Side-chain swaps in a nanobody against a DUF1488 protein

Our target is a DUF1488 domain-containing protein from Nitrosomonadales.

Target sequence: MNHHRVKRNEFRLGDGAAVSIEYWTDPKTVCVAAFGTDGHQISLAVYQASVDSADAFNPQIQEALIDSLANALEYDLINHPEIHVRKR

Starting nanobody, numbered sequentially along the chain: EVQLQASGGGLVQAGGSLRLSCAASGRTLSNDNAAWFRQAPGKEREFVTAIKADGILRSYTDSVKGRFTISRDNAKNTVYLEMNSLKPEDTAVYYCATTKRLPGSVYMPEGMVDYWGQGTQVTVSS

Folding the sequences together gives this model.
Amino acid sequence: MNHHRVKRNEFRLGDGAAVSIEYWTDPKTVCVAAFGTDGHQISLAVYQASVDSADAFNPQIQEALIDSLANALEYDLINHPEIHVRKR
Amino acid sequence: EVQLQASGGGLVQAGGSLRLSCAASGRTLSNDNAAWFRQAPGKEREFVTAIKADGILRSYTDSVKGRFTISRDNAKNTVYLEMNSLKPEDTAVYYCATTKRLPGSVYMPEGMVDYWGQGTQVTVSS
């Protein structure tokens, strides 16, 4: 995966692993996933939302979607450890 | 009595497409999060994808991202999985699942599933 990712948040999991929550956009989607310090994806899943063409140019809608996805992913990583693929 | 009926499986060649459906009866799914799991022969059942009740936020495992699309049609009380670019590794029984207990999550742990479908077989030949 070679998208231009933007860091949204950083924290440490209960096992001490450093995690960076990062987002990227495609023409019609916003995507969020978690990454380790080595740049590899830690989260089992990629969280995404689709944006219709009219909303793709509205930065407030995109920002709200990024916030919603990033918050959900952070919550799930902290509360559902099985989503933590790369640091078993 | 709540029932989830999964259908649409079958035999398909690698690179092919299938669309799975999961129709619910006995409960309106509009406030439930939905997911698909799959179980390959000799393996534990694994999470594949989920969609929140809002129909907007989704998650996909890395192995299916870009190839599979989960969607929902609340008017038909149905959840879908569109599978494209299928690989032999996608061969499994696919199960739909719903929960009312994790409204904020875009993931679904097996232990938090409230309702399971019976499964539909997908076989991808090389």

Every structure and every change in binding we discuss is a prediction, and none has been measured.

We begin with the starting nanobody as the reference and make two swaps, L57→E and P109→F. L57, in CDR2, rests against the target's helical S68 and L69, while P109, in CDR3, grazes its H80 and E82. This variant ranks far lower, and no reliable complex is predicted. Putting a charge against a leucine is plausibly costly, but replacing a rigid proline could also disturb CDR3.

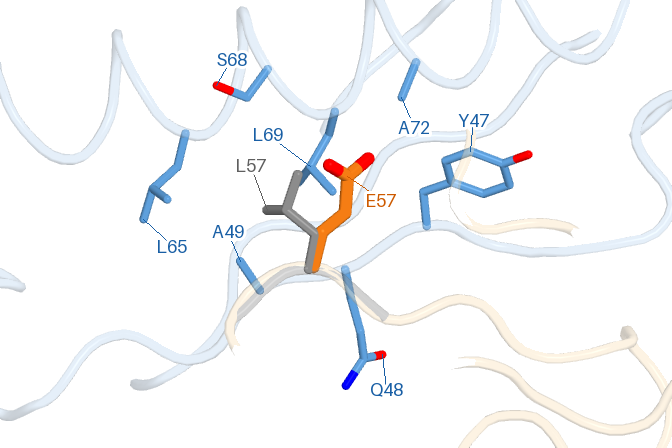
L57→E overlaid on the reference pose near the target's S68 and L69, with the old side chain gray, the new one orange and target residues blue. Throughout, dashed lines are the polar contacts of just the one model drawn; a bond that most other predictions lack is treated as absent in the text.

Next come G104→Y and G111→R, both in CDR3. G104 only brushes the target's A72, and G111 has no lasting contact. The variant ranks higher and becomes the reference. Y104 now lies against the target's Y75, R111 hydrogen-bonds to its H80, and the nanobody's S105 also gains a hydrogen bond to H80. Side chains seem to reach surface that the glycines left unused, though we cannot divide the credit between them.

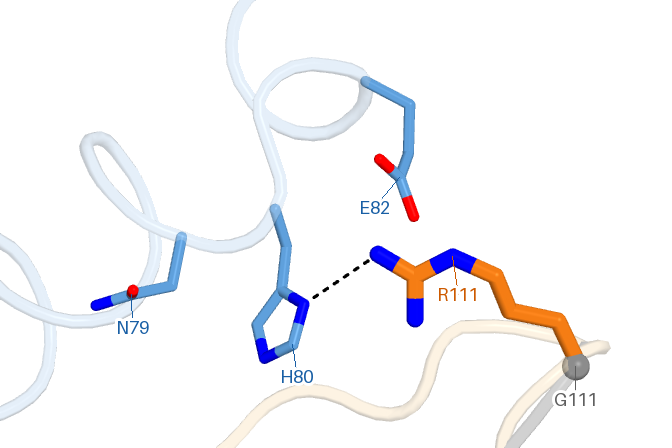
G111→R with the target's N79, H80 and E82.

Now consider L57→I with V106→L. L57 meets the target's S68 and L69; V106, in CDR3, sits against its Y47 and makes a backbone hydrogen bond to its D76. Conservative as they look, these swaps rank far lower, leaving no trustworthy pose. Both preserve hydrophobicity but move a branch point, so shape may matter at one or both sites.

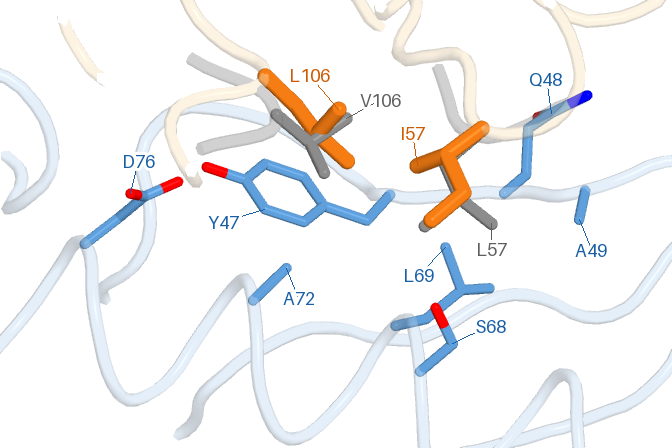
L57→I and V106→L with the target's Y47, S68, L69 and D76.

We turn to I56→Y and Y107→L. I56, in CDR2, lightly touches the target's Q48, A49, S50 and L65, and Y107, in CDR3, lies against its H80, E82 and I83. The pair ranks much lower. Y56 still only skims the target's strand, while L107 meets its L44, I83 and H84. Elsewhere, the nanobody's L57, Y104 and S105 lose their contacts with the target's S68, Y75 and H80, respectively. Losses this widespread suggest that the loops sit differently.

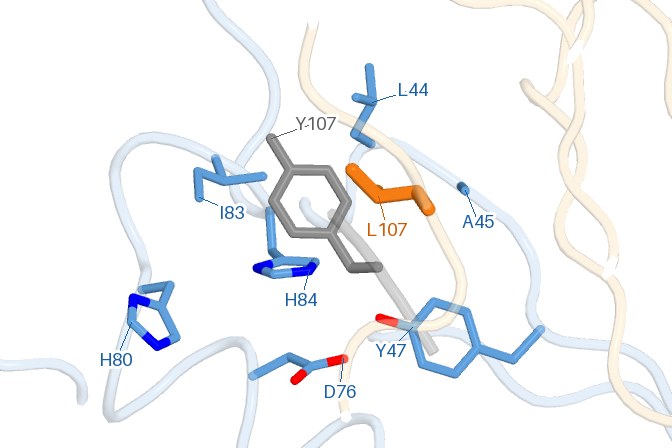
Y107→L with the target's L44, H80, I83 and H84.

The next variant combines Y107→R with R111→K. Y107 has its ring against the target's H80, E82 and I83, and R111 hydrogen-bonds to that same H80. It ranks far lower, with no dependable docking. Arginine may be a poor neighbor for the hydrophobic I83, and lysine, although still positive, may not reproduce the hydrogen-bonding geometry of R111.

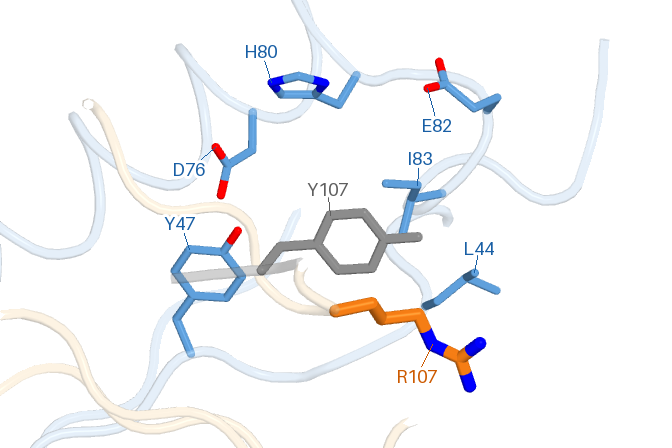
Y107→R with the target's H80, E82 and I83.

Over in CDR1 we have T28→S and A34→M, at positions with no steady contact with the target. This variant ranks higher, and both swaps join the reference. Neither new residue engages the target, and the nanobody's Y107 even loses its packing against the target's H80. The contacts do not explain the gain; an indirect effect on loop shape is only a possibility.

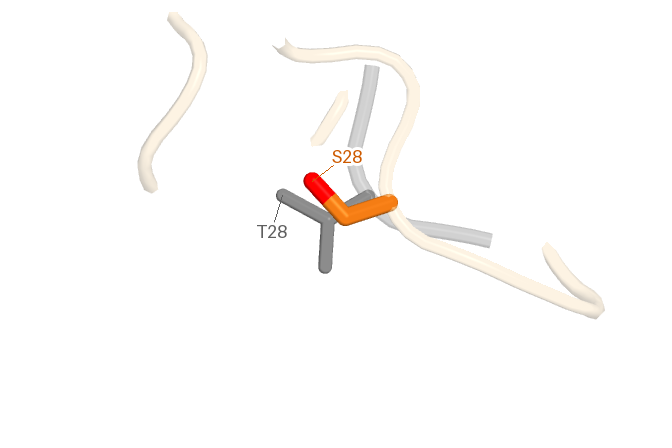
T28→S, with no target residue close enough to be drawn.

Here is a single swap, Y107→F. In the current reference, the tyrosine touches the target's L44 and I83, and its backbone hydrogen-bonds to the target's D76. Removing the hydroxyl ranks higher, so F107 is carried forward. The phenylalanine keeps those interactions and also nestles against the target's D76, H80 and E82. This time we can credit one swap, and a reasonable inference is that the ring settles more snugly without a polar tip to accommodate.

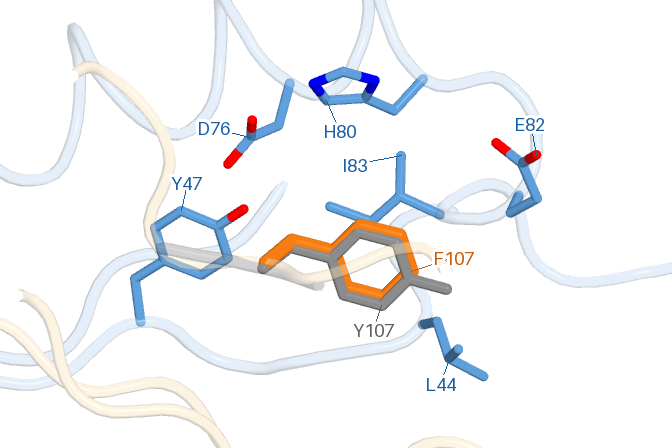
Y107→F with the target's L44, D76, H80, E82 and I83.

Staying in CDR3, take S105→R with F107→L. S105 hydrogen-bonds to the target's D76 and H80, and F107 occupies the site lined by its L44, D76, H80, E82 and I83. The result ranks far lower, and the prediction offers no convincing complex. Arginine could in principle pair with D76, but may be too long for a place where serine fits. Leucine also gives up the ring's broad face.

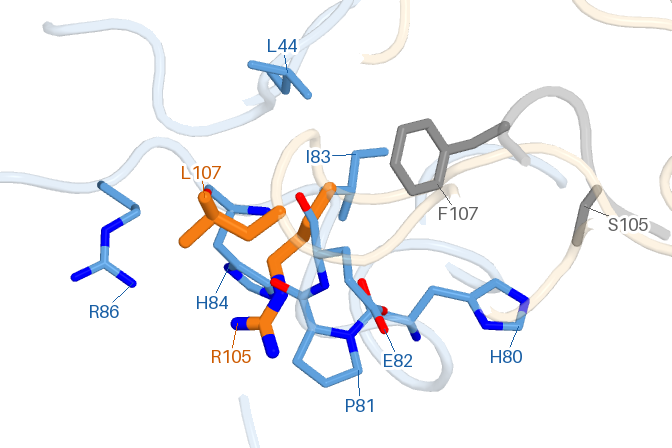
S105→R and F107→L overlaid on the reference pose, with the target's L44, H80, E82 and I83.

What about R58→Y on its own? This CDR2 arginine meets the target's Q48 through a hydrogen bond between their backbones. The variant ranks much lower. Y58 keeps that bond, leans on the target's Q48 and A49, and hydrogen-bonds to its S50. But the nanobody's T61 leaves the target's L44, and F107 loses both its packing and its backbone bond with the target's D76. The local gains may shift the nanobody at the expense of more valuable contacts.

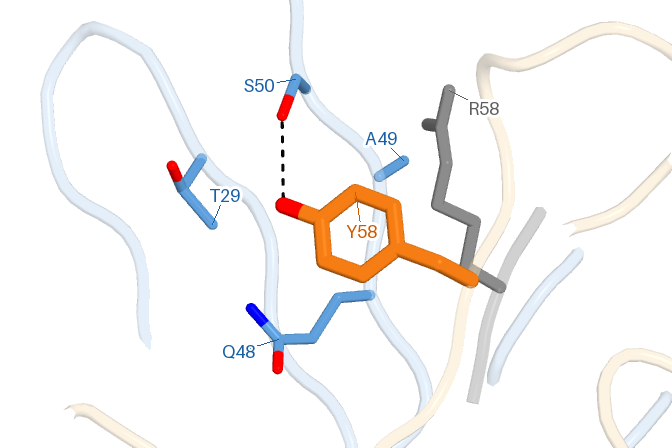
R58→Y with the target's Q48, A49 and S50.

Next we pair F107→Y with R111→E. F107 contacts the target's L44, D76, H80, E82 and I83. R111 hydrogen-bonds to the target's H80 and, in this reference, also lies against its E82 in a salt bridge. Together the swaps rank far lower. Y107 lacks the contacts with D76, and E111 places a negative charge beside E82. Repulsion probably adds to the cost of restoring a tyrosine that has already ranked below phenylalanine.

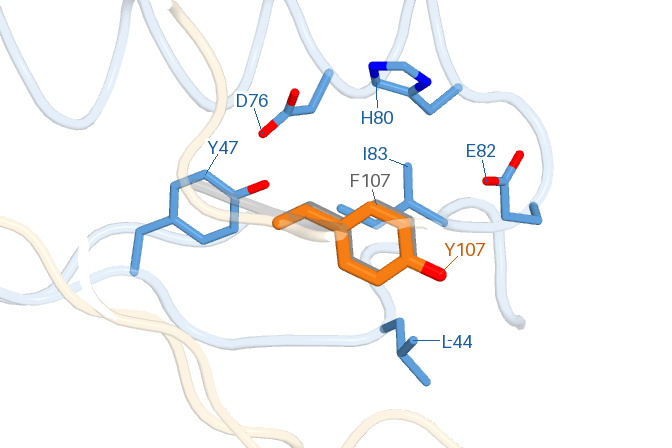
F107→Y with the target's L44, D76, H80, E82 and I83.

Back in CDR2, we make L57→Y and R58→M. L57 rests on the target's S68 and L69, and R58 has its backbone bond to the target's Q48. This combination ranks much lower. M58 preserves the bond, while Y57 touches the target's A49, L65 and L69. The nanobody's I56 and D62 gain backbone bonds to the target's S50 and L44, and D62 trades its hydrogen bond with the target's Q41 for packing. Meanwhile T61 and Y104 come away from the target's L44 and Y75. The nanobody appears to shift toward the strand, loosening CDR3's hold on the helix.

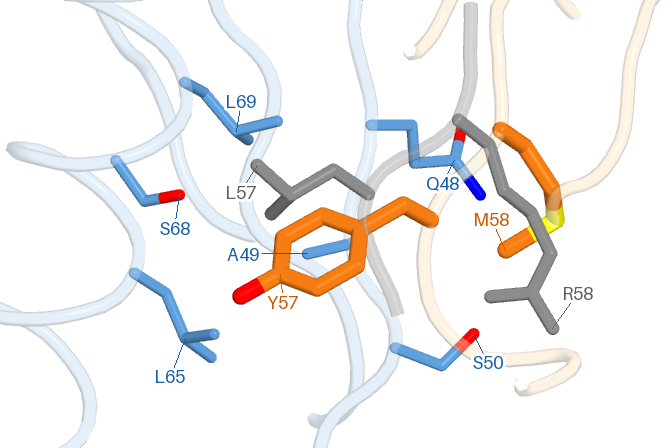
L57→Y and R58→M with the target's Q48, A49, L65 and L69.

With L57→W, we change only the leucine that lies against the target's S68 and L69. The variant ranks far lower and cannot be placed reliably on the target. Tryptophan is hydrophobic too, so hydrophobicity alone seems insufficient. Taken with the other swaps here, this suggests a site suited to leucine's particular size and shape.

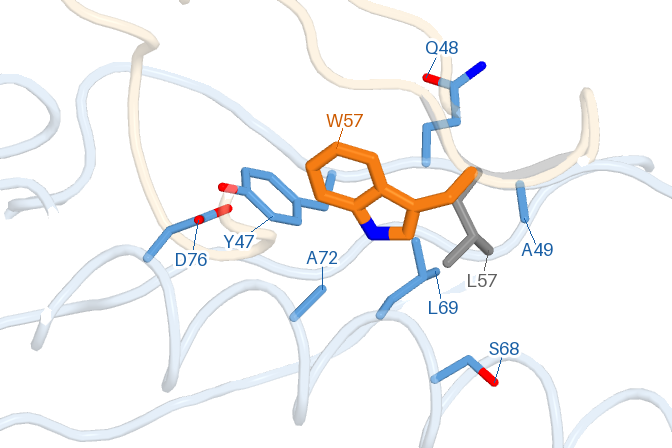
L57→W overlaid on the reference pose, with the target's Y47, S68, L69 and A72.

Now R58→Y is combined with Y104→L. R58 shares its backbone bond with the target's Q48, and Y104 lies against the target's Y75. Compared with the reference, this ranks far lower, and the pose is uncertain. Losing an aromatic pairing could hurt, but R58→Y was already costly alone, so we learn little about leucine at 104.

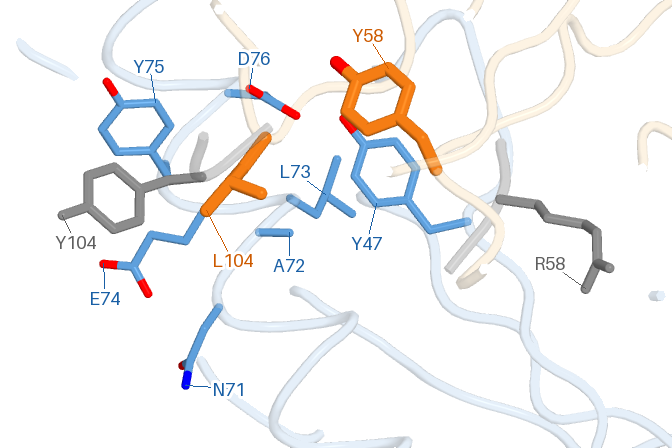
R58→Y and Y104→L overlaid on the reference pose, with the target's Y47, A72, Y75 and D76.

Consider S59→T with F107→L. S59, in CDR2, sits against the target's Y47, while F107 spans the site between its L44, D76 and I83. The pair ranks much lower, without a credible docked structure. Threonine's extra methyl may crowd Y47. Leucine at 107 has also accompanied earlier losses, although always with another swap.

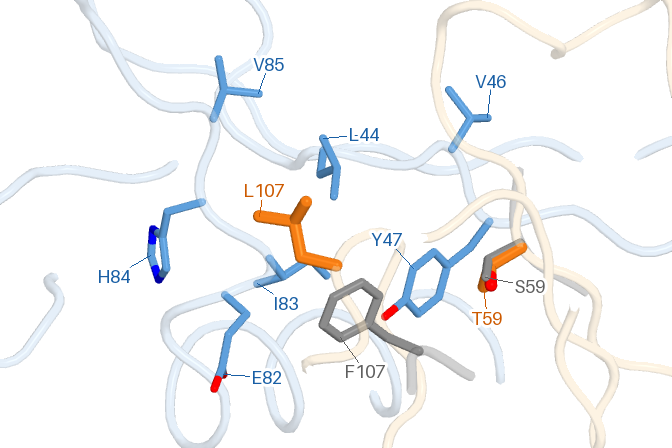
S59→T and F107→L overlaid on the reference pose, with the target's L44, Y47 and I83.

Then we have L57→G and P109→T. L57 covers the target's S68 and L69, and P109 by now sits firmly against its H80 and E82. This variant ranks far lower, and no well-defined pose emerges. Glycine removes the side chain that met the helix, and threonine releases proline's backbone constraint. Either could cost packing and make a loop more flexible.

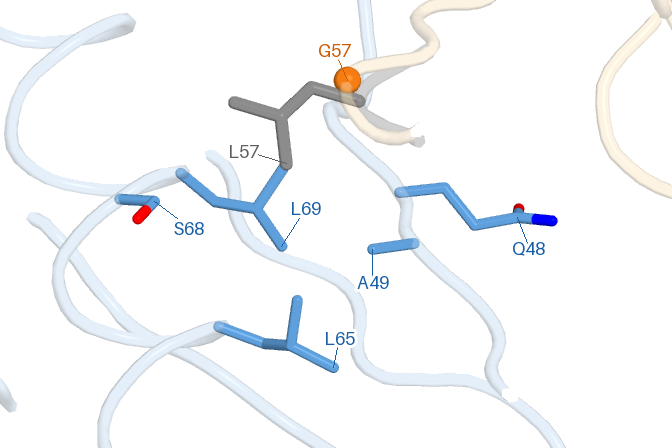
L57→G overlaid on the reference pose, with the target's L65, S68 and L69.

Within CDR3, we try L102→Q and F107→V. L102 only grazes the target's H80, whereas F107 lies against its L44, D76, H80, E82 and I83. The variant ranks much lower. Q102 remains at the fringe of H80. V107 touches the target's Y47, D76 and I83, but not L44, H80 or E82. The nanobody's L57, D62 and R111 also lose interactions with the target's S68, Q41 and E82, respectively. Valine is probably too small to span the site, though the glutamine may contribute.

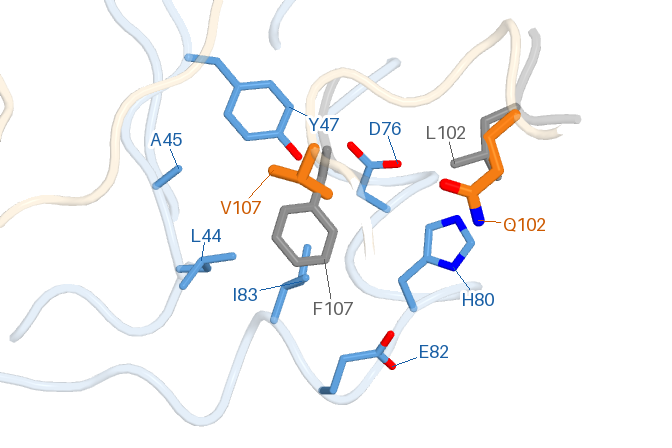
L102→Q and F107→V with the target's Y47, D76, H80 and I83.

The swap S59→K replaces the small serine beside the target's Y47 with a long, charged side chain. It ranks far lower, and the complex is no longer predicted with any certainty. Together with the threonine variant, this suggests little spare room here, and burying a charge could add to the cost.

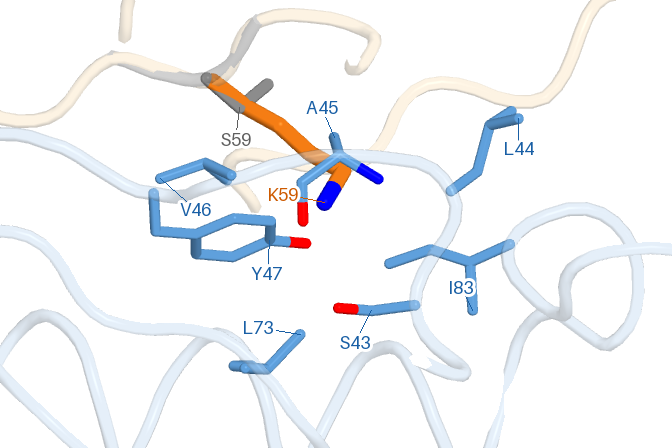
S59→K overlaid on the reference pose, with the target's A45, V46, Y47 and L73.

Our best design therefore carries T28→S, A34→M, G104→Y, Y107→F and G111→R. It ranks far higher than the starting nanobody, and its interface is predicted with confidence.

Final sequence: EVQLQASGGGLVQAGGSLRLSCAASGRSLSNDNMAWFRQAPGKEREFVTAIKADGILRSYTDSVKGRFTISRDNAKNTVYLEMNSLKPEDTAVYYCATTKRLPYSVFMPERMVDYWGQGTQVTVSS

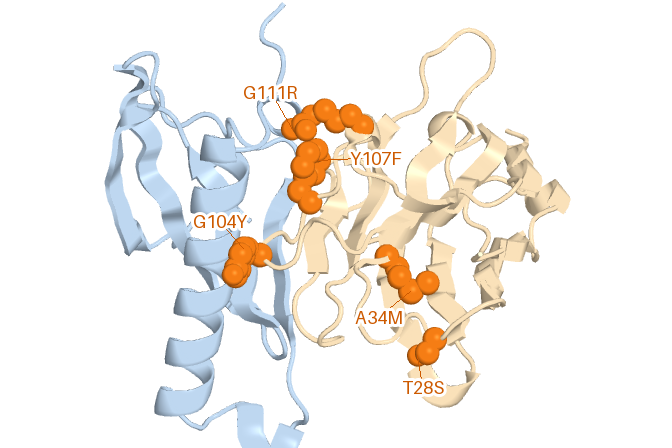
The final complex, with the target pale blue, the nanobody pale orange and the side chains that differ from the start as orange spheres.

So what does this target want from a binder? Along its strand, the predictions favor backbone pairing, from the nanobody's R58 to the target's Q48 and from Y60 to the target's V46. The framework supports this, with T61, D62 and K65 meeting the target's L44, Q41 and V46. They also favor keeping leucine at 57 against the target's S68 and L69, and a small serine at 59 beside its Y47.

In CDR3, the clearest predicted preference is phenylalanine over tyrosine at 107, between the target's L44, D76, H80, E82 and I83. Around it, the favored design has an aromatic at 104 against the target's Y75, a small hydrogen-bonding residue at 105 for its D76 and H80, valine at 106 against its Y47, and proline at 109 with arginine at 111 facing its H80 and E82. These preferences rest on paired swaps, so they are less certain, as is the contribution of either S28 or M34 in CDR1.

The predictions argue against tryptophan at 57, tyrosine at 58 and lysine at 59, and more tentatively against a nonaromatic residue at 107 or a negative charge at 111. Above all, they favor holding the strand and the helical surface together, since variants that gain contacts on the strand while losing them around the target's Y75 or D76 rank far lower.